Point mutants of a minibinder against a MarR-type helix-turn-helix protein

The starting design was an 84-residue minibinder that lay against its target mainly through its fifth helix, with a smaller contribution from its first. The target was an HTH MarR-type domain-containing protein from the Terrabacteria group. All structures and effects described here were computed, and none was measured.

Starting binder sequence: SFFFLFPFFSSLIRRNRRRFLAEAERYARRNGSGVAERARRFAAALDDDDDDDDDAAAALRSMDYDDRQELENVIYFFAAAEER

Target sequence: MDFDQADAINQAIRRLSLRHRARVGELLAPLGLYPGQEALLLELARSGPMIQAALGAALGCEPPSVTQMSRKLEASGYVRRRPARGDKRASVVELTDSGAALVEQIRRLWRDLAEETVAGVAETSVTQLPALLNTLAGNVQRADRPAAQ

Predicted structure:
């Protein structure tokens, strides 16, 4: 691979990442949410109540970040936190009724964002896109990730 | 992840300060927020550094969670508009 092709690949990845992140922020702002909070709410909807540390791990979030997000969402009425049974040092996070209603709005915008993002891409390529992107993400490992053990 | 890209964001904002502040003003009006003032202070902190962004980064890390997240949104939105 020559430099021009390598540069084109790296620039395309950067452009997509910045534009997608900016668009997520723009779509979430009318809901009073910041990027990351939608992922937390979606994870709770998928998995049910979770230990806060496990929720952070599932989202790839550092413990202070998941704590700050959970506190904000609790203050907004979208989640509640309670001590875990058998370990009072751990907190369980779960959706409220208002949180579940907000998740339905997030699901709509998430579908709309995906459709907008892939507009003009052939349907067969869209079908393969999650596997391709996951392969790329797996090839690019960060040094500050927890060990793969 | 925002701080991993901090040198990129700081360089981009320094080169395009007026456009960054204009974008922050538009964002603030659309969202009814005080983020424009925070953006002005952040840009000023970048200018006062002698190519050392540590003071600006420290100010951002010490910011209230909501205020920091909103300012980060503005910075990402600005950077996306400036991409090549």
């Amino acid at each position: 691979m020559d430099f021009d092709q390598a540069d084109a690949i790296n620039q395309a990845i950067r452009r997509l990442s910045l534009r997608h992140r900016a668009r997520v922020g723009e779509l979430l702002a009318p809901l009073g949410l910041y990027p990351g909070q939608e992922a937390l709410l979606l994870e709770l909807a998928r998995s049910g109540p979770m230990i806060q540390a496990a929720l952070g791990a599932a989202l790839g979030c550092e413990p202070p970040s998941v704590t700050q997000m959970s506190r904000k969402l609790e203050a907004s009425g979208y989640v509640r936190r309670r001590p875990a049974r058998g370990d009072k040092r751990a907190s369980v996070v779960e959706l409220t009724d208002s949180g579940a209603a907000l998740v339905e709005q997030i699901r709509r915008l998430w579908r709309d964002l995906a459709e907008e993002t892939v507009a003009g891409v052939a349907e067969t390529s869209v079908t393969q896109l999650p596997a391709l992107l996951n392969t790329l993400a797996g090839n690019v490992q960060r040094a500050d990730r927890p060990a793969a053990q | 992840s925002f701080f991993f890209l901090f040198p990129f964001f700081s360089s981009l904002i320094r080169r395009n300060r007026r456009r960054f502040l204009a974008e922050a003003e538009r964002y603030a009006r659309r969202n009814g927020s005080g983020v424009a003032e925070r953006a002005r202070r952040f840009a000023a902190a970048l200018d006062d550094d002698d190519d050392d962004d540590d003071d600006a980064a420290a100010a951002l890390r010490s910011m209230d969670y909501d205020d920091r997240q909103e300012l980060e949104n503005v910075i990402y939105f600005f950077a996306a508009a400036e991409e090549r």

At one end of the site, binder Phe8, Phe9, Tyr76, Ala79 and Ala80 gathered around target Leu18. In the middle, binder Asn73 reached target Arg21, and binder Phe77 rested on target Ala22 and Glu26. At the other end, binder Asp66, Gln69 and Glu70 surrounded target Tyr34, a loop residue, while binder Tyr65 lay against target Gln68 and Met69. Each mutant was compared with the parent sequence, meaning the best design up to that point. All mutations were in the binder.

The first mutant changed Asn73 to Tyr. In the fifth helix, the asparagine had formed a hydrogen bond with target Arg21. Predicted binding deteriorated sharply, and the parent sequence was kept. The mutant could not be placed reliably on the target, perhaps because a large, rigid ring did not fit where a small amide had been.

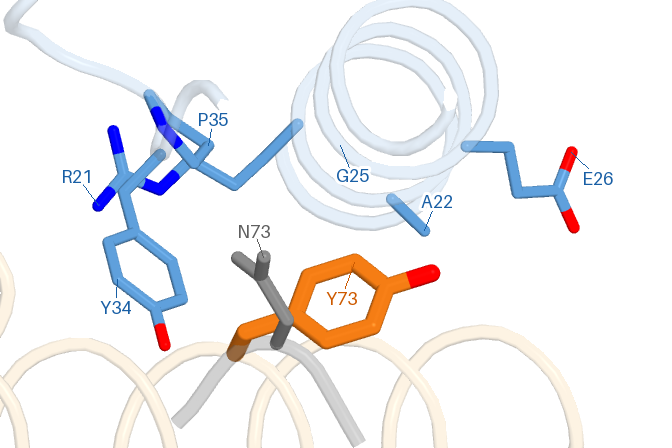
Asn73 to Tyr near target Arg21, Ala22 and Gly25, with the old side chain in gray, the new one in orange and target residues in blue. Dashes in these pictures mark polar contacts in a single prediction; the text counts only contacts that most of the models share.

The next mutation was Glu70 to His, at a residue that had leaned on target Tyr34. Modelled binding got much better, and this mutant became the parent sequence. Histidine both packed against Tyr34 and hydrogen-bonded to it. Binder Tyr65 gained contact with Tyr34 and a hydrogen bond to target Gln37, while binder Asp66 gained a hydrogen bond to Tyr34 and lost its packing on target Lys72. A compact polar ring probably suited the tyrosine better than a flexible acid did.

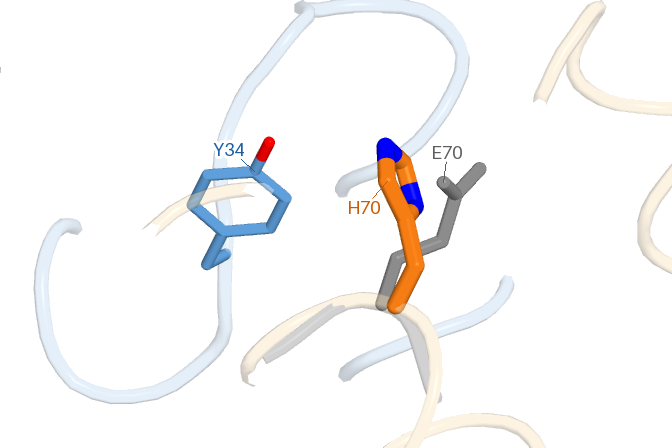
Glu70 to His beside target Tyr34.

Asp66 to Pro was then combined with Arg84 to Glu. The aspartate had held target Tyr34 and formed a salt bridge with target Lys72, whereas the C-terminal arginine had only grazed target Arg15 and Arg19. Together the mutations severely impaired predicted binding and were discarded. No dependable pose emerged. Proline cannot form a salt bridge and can distort a helix, which made it the likelier cause, although the two effects were not separated.

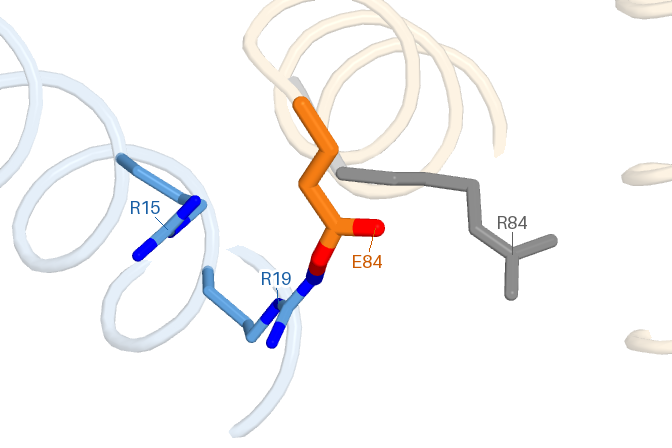
Arg84 to Glu near target Arg15 and Arg19.

Another mutant paired His70 to Tyr with Ala79 to Ser. The histidine had packed against and hydrogen-bonded to target Tyr34, and the alanine had touched target Leu18. Computed affinity fell steeply, and neither mutation was kept. Tyr70 retained the packing without the hydrogen bond, Ser79 made no lasting contact, and binder Phe77 left target Ala22 and Gly25. The bulkier ring, the polar group near leucine, or both may have been responsible.

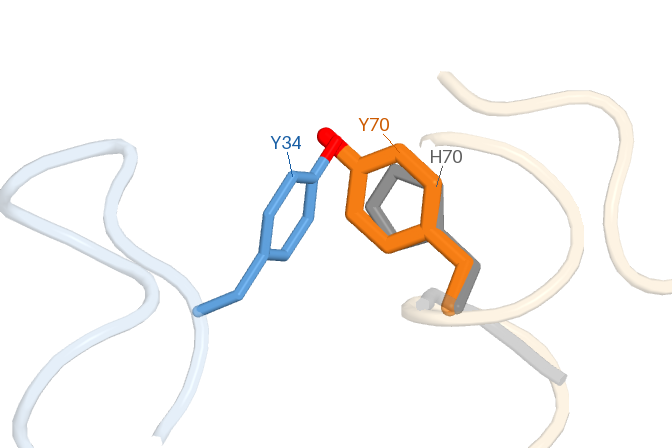
His70 to Tyr beside target Tyr34.

In the first helix, Phe9 to Tyr added a hydroxyl to a ring that had rested on target Leu18. This was predicted to render the binder far less potent than the parent sequence, so phenylalanine stayed. Tyrosine still lay against Leu18, and the contacts did not explain the loss. A hydroxyl may have been costly to accommodate in nonpolar surroundings.

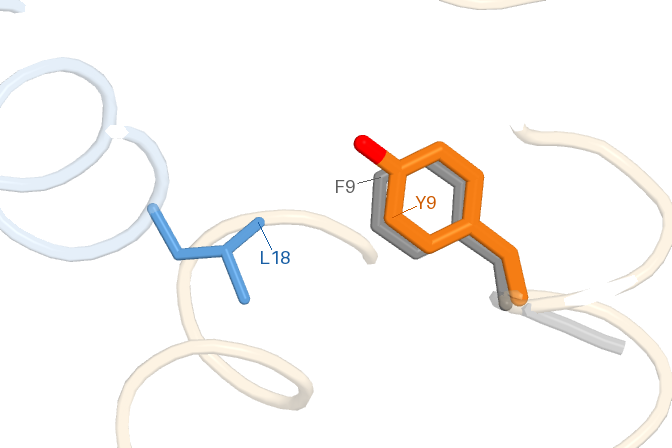
Phe9 to Tyr beside target Leu18.

Phe8 to Arg and Tyr76 to Leu were introduced together. The phenylalanine had lain against target Arg14 and Leu18, and the tyrosine against target Leu18 and Arg21. Predicted binding deteriorated greatly, and the pair was dropped. The position of the binder on the target became uncertain. Both mutations removed a ring from the Leu18 patch, and one brought a positive charge toward an arginine-rich helix, so either could have contributed.

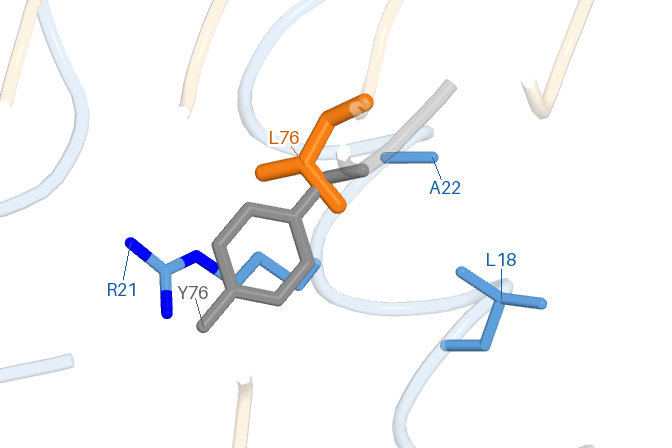
Tyr76 to Leu near target Leu18, Arg21 and Ala22.

Asp66 to Glu lengthened the acid that had engaged target Tyr34 and Lys72. Modelled binding got much worse, and aspartate was retained. Glutamate preserved the hydrogen bond, packing and salt bridge, but binder Tyr65 lost its hold on target Tyr34 and Gln37, and binder Ala80 left target Leu18. The extra methylene may have preserved the local contacts only by shifting the rest of the helix.

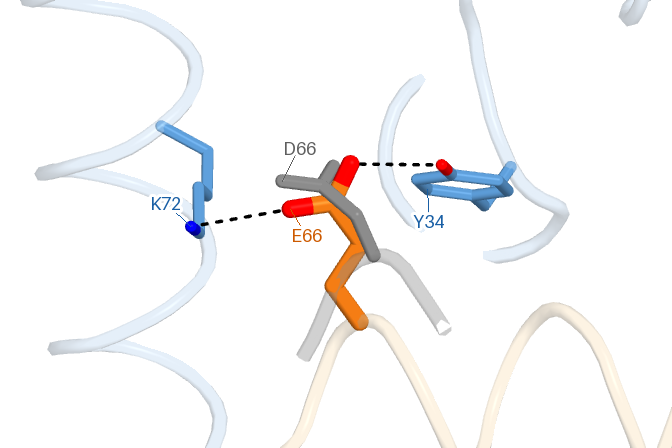
Asp66 to Glu with target Tyr34 and Lys72.

The neighboring mutation was Tyr65 to Arg. The tyrosine had nestled among target Tyr34, Gln68, Met69 and Lys72 and hydrogen-bonded to target Gln37. When introduced, arginine badly impaired predicted binding, leaving the parent sequence in place. No trustworthy arrangement of the complex was found. Arginine probably could not reproduce the broad packing of the ring, and its charge may have been repelled by Lys72.

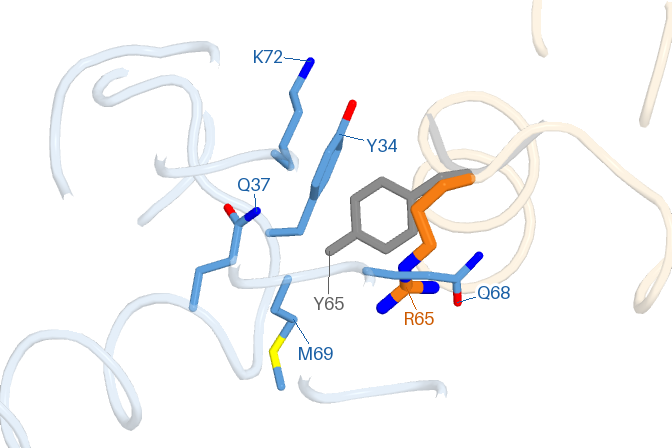
Tyr65 to Arg, with the mutant laid onto the parent's pose, among target Tyr34, Gln37, Gln68, Met69 and Lys72.

Asn73 to Gln extended the amide that had hydrogen-bonded to target Arg21. Computed affinity climbed, and the mutation joined His70 in the parent sequence. Glutamine kept the bond to Arg21, added one to the backbone of target Ala22 and settled against target Gly25. Binder Phe77 left Gly25, and binder His70 lost contact with target Tyr34. A longer but slender polar chain apparently reached the surface exposed by the glycine without the bulk of tyrosine.

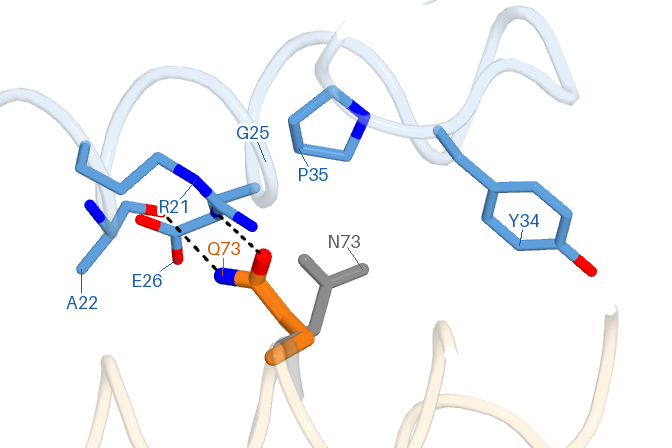
Asn73 to Gln near target Arg21, Ala22 and Gly25.

Tyr76 to Leu was next made alone, where the ring had covered target Leu18, Arg21 and Ala22. The resulting binder was expected to be much less potent and was set aside. Leucine only brushed those residues, and binder Gln73 lost its hydrogen bond to Arg21. The broad ring may both have filled this surface and held the arginine within reach of the glutamine.

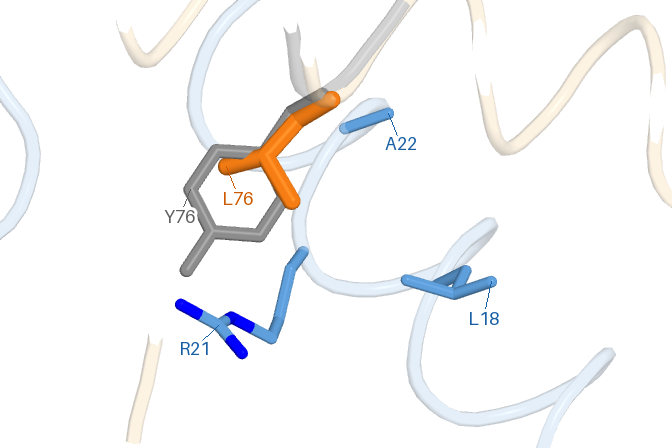
Tyr76 to Leu against target Leu18, Arg21 and Ala22.

Phe9 to Gln placed an amide where the ring had met target Leu18. Predicted binding deteriorated, and the mutation was not adopted. Glutamine made little contact with the leucine, consistent with a need for a nonpolar partner there. Binder Arg68 gained a hydrogen bond to target Gln68, and binder His70 returned to target Tyr34, but these gains evidently did not compensate.

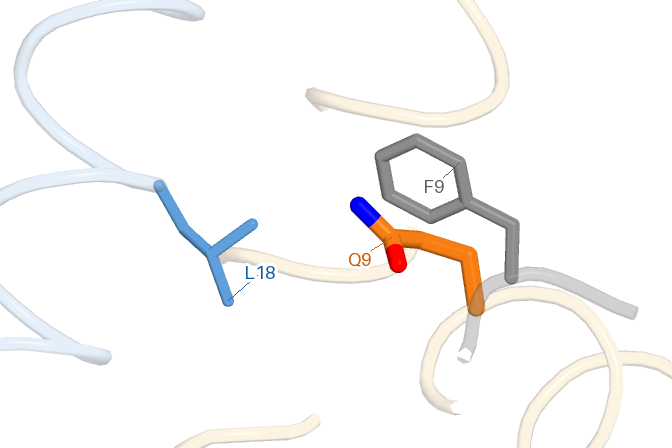
Phe9 to Gln beside target Leu18.

At the C terminus, Arg84 to Gln altered a residue that by then had a backbone-mediated hydrogen bond with target Arg19. Modelled binding stayed about where it was, as did the parent sequence. Glutamine only skimmed target Arg15 and Arg19, suggesting that the bond at this loose end had contributed little.

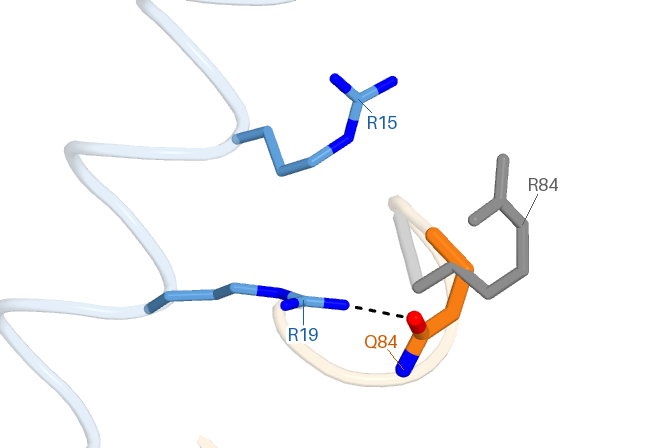
Arg84 to Gln near target Arg15 and Arg19.

Asp66 to Asn neutralized the side chain that had bridged target Tyr34 and Lys72. The mutation strongly impaired predicted binding and was rejected. Asparagine scarcely reached either residue, although binder His70 regained its contacts with Tyr34. Taken with the glutamate mutant, this suggested that the position needed both a negative charge and a short side chain.

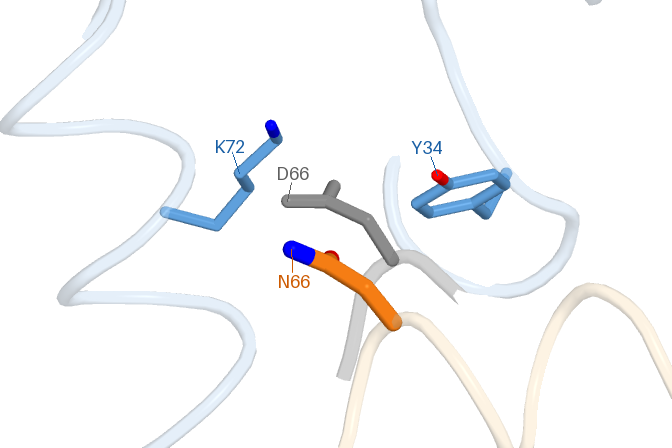
Asp66 to Asn with target Tyr34 and Lys72.

Glu83 to Gln was combined with Arg84 to Gln. The glutamate had rested on target Arg15 and Leu18, and the arginine had made its backbone-mediated bond with target Arg19. Computed affinity was roughly preserved, and the parent sequence stood. Gln83 kept the packing and added backbone-mediated hydrogen bonds with Arg15 and Arg19, while Gln84 made only glancing contact and binder Tyr65 left target Met69. These small exchanges may have cancelled out.

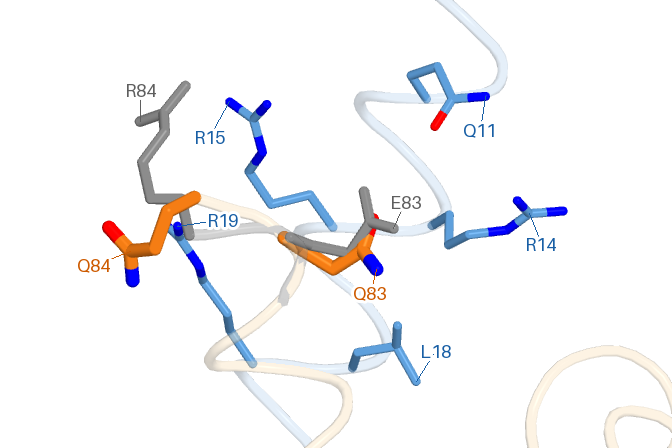
Glu83 to Gln and Arg84 to Gln near target Arg15, Leu18 and Arg19.

Phe4 to Ser changed a first-helix residue that had no persistent contact with the target. The mutant was predicted to be about as potent as the parent sequence and was not carried forward. Serine likewise stayed clear of the target, and binder Glu83 picked up contact with target Arg14. Position 4 appeared to lie outside the working interface.

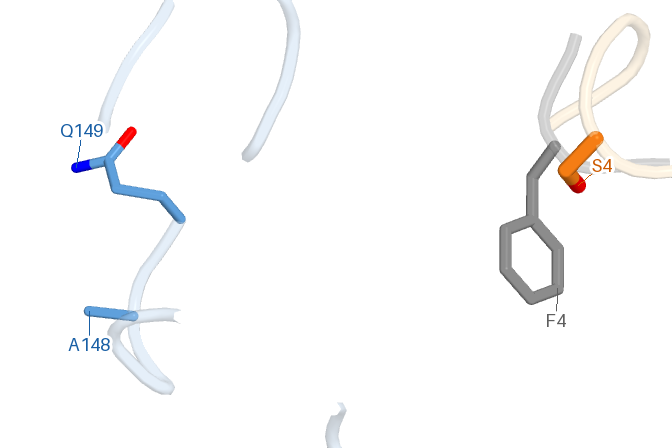
Phe4 to Ser, shown with target Ala148 and Gln149.

Arg84 to Lys kept the positive charge on the terminal residue, which had hydrogen-bonded to target Arg19 by way of the backbone. Predicted binding remained comparable, and arginine was left in place. Lysine barely reached target Arg15 and Arg19, and binder Glu83 again met target Arg14. As with glutamine, the choice of side chain seemed to matter little.

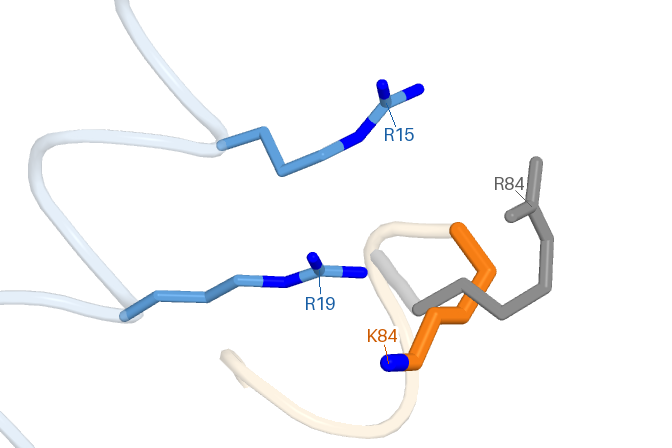
Arg84 to Lys near target Arg15 and Arg19.

Gln69 to Met and Phe77 to Glu were made together. The glutamine had packed against target Tyr34, and the phenylalanine against target Ala22 and Glu26. Modelled binding got better, and both mutations entered the parent sequence. Binder Met69 stayed on Tyr34, while Glu77 touched Glu26 despite their like charges. Binder His70 regained its packing and hydrogen bond with Tyr34, binder Arg68 bonded to target Gln68, and binder Ala80 left target Leu18. Methionine may have offered Tyr34 a better nonpolar surface, but neither mutation was tested alone, so neither could be credited.

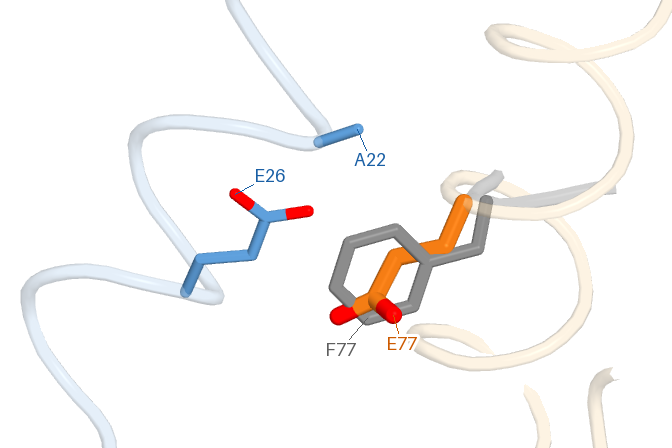
Phe77 to Glu near target Ala22 and Glu26.

Phe9 to Trp enlarged the ring that had rested on target Leu18. This greatly impaired predicted binding, and the parent sequence was unchanged. Tryptophan still touched Leu18, but at the far end of the site binder Tyr65 and Asp66 both lost contact with target Tyr34. The larger ring may have tilted the binder. With the tyrosine and glutamine mutants, this pointed to a space suited to a nonpolar ring of phenylalanine's size.

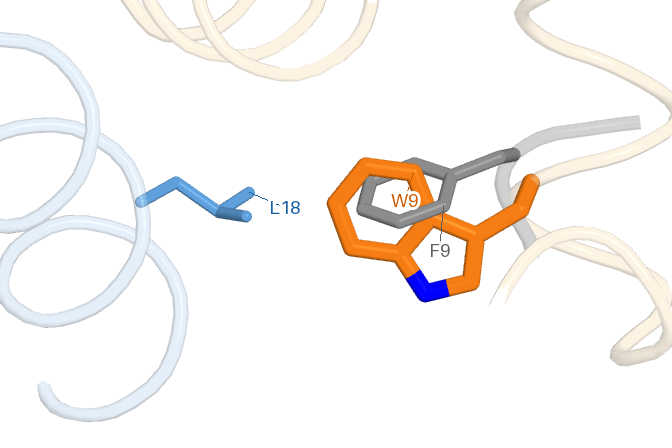
Phe9 to Trp beside target Leu18.

Tyr76 to Leu was revisited in the updated parent sequence, where the tyrosine still covered target Leu18, Arg21 and Ala22. Computed affinity slipped, though less than before, and tyrosine was kept. Leucine packed against Arg21 and Ala22 but not Leu18. Binder Gln73 again lost its bond to Arg21, and binder Ala79 left Leu18. Binder Glu83 gained contact with target Arg15, and binder Arg84 moved away from the like charge of target Arg19. Leucine again seemed too small to do the work of the ring.

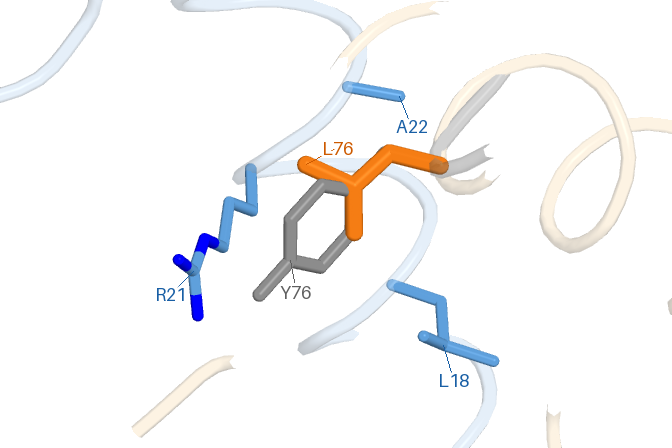
Tyr76 to Leu in the updated parent sequence, near target Leu18, Arg21 and Ala22.

The best design overall carried Gln69 to Met, Glu70 to His, Asn73 to Gln and Phe77 to Glu. It was predicted to bind far better than the starting design, and its interface was modelled with confidence.

Final binder sequence: SFFFLFPFFSSLIRRNRRRFLAEAERYARRNGSGVAERARRFAAALDDDDDDDDDAAAALRSMDYDDRMHLEQVIYEFAAAEER

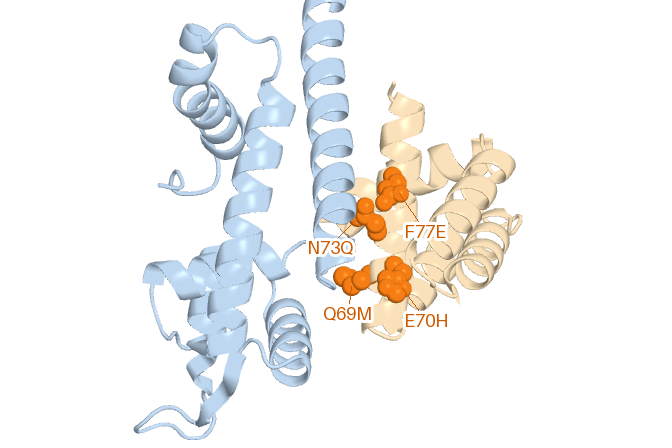
The final complex, with the target in pale blue, the binder in pale orange and the side chains that differ from the start as orange spheres.

Overall, the predictions favored a binder that gripped both ends of the site. Around target Tyr34, they favored binder Tyr65, whose ring packed broadly and whose hydroxyl could reach target Gln37, and the short acid Asp66, paired with target Lys72. Histidine was preferred to glutamate at binder position 70, although its contacts varied between models. Around target Leu18, they favored phenylalanine at binder position 9 and the broad ring of tyrosine at 76. Between these patches, the slender amide of binder Gln73 suited target Arg21, Ala22 and Gly25. Binder Met69 and Glu77 were supported only as a pair, and Phe8 and Ala79 were worth retaining, though neither was changed alone. Binder positions 4, 83 and 84 tolerated serine, glutamine, and glutamine or lysine, respectively.

The predictions argued against a polar or enlarged side chain at binder position 9, arginine at 65, a longer or neutral residue at 66, a bulky ring at 73 and leucine at 76. At positions 9 and 66, even the most conservative mutations carried a large predicted cost, so a binder for this target would be expected to need a close match in size as well as chemistry.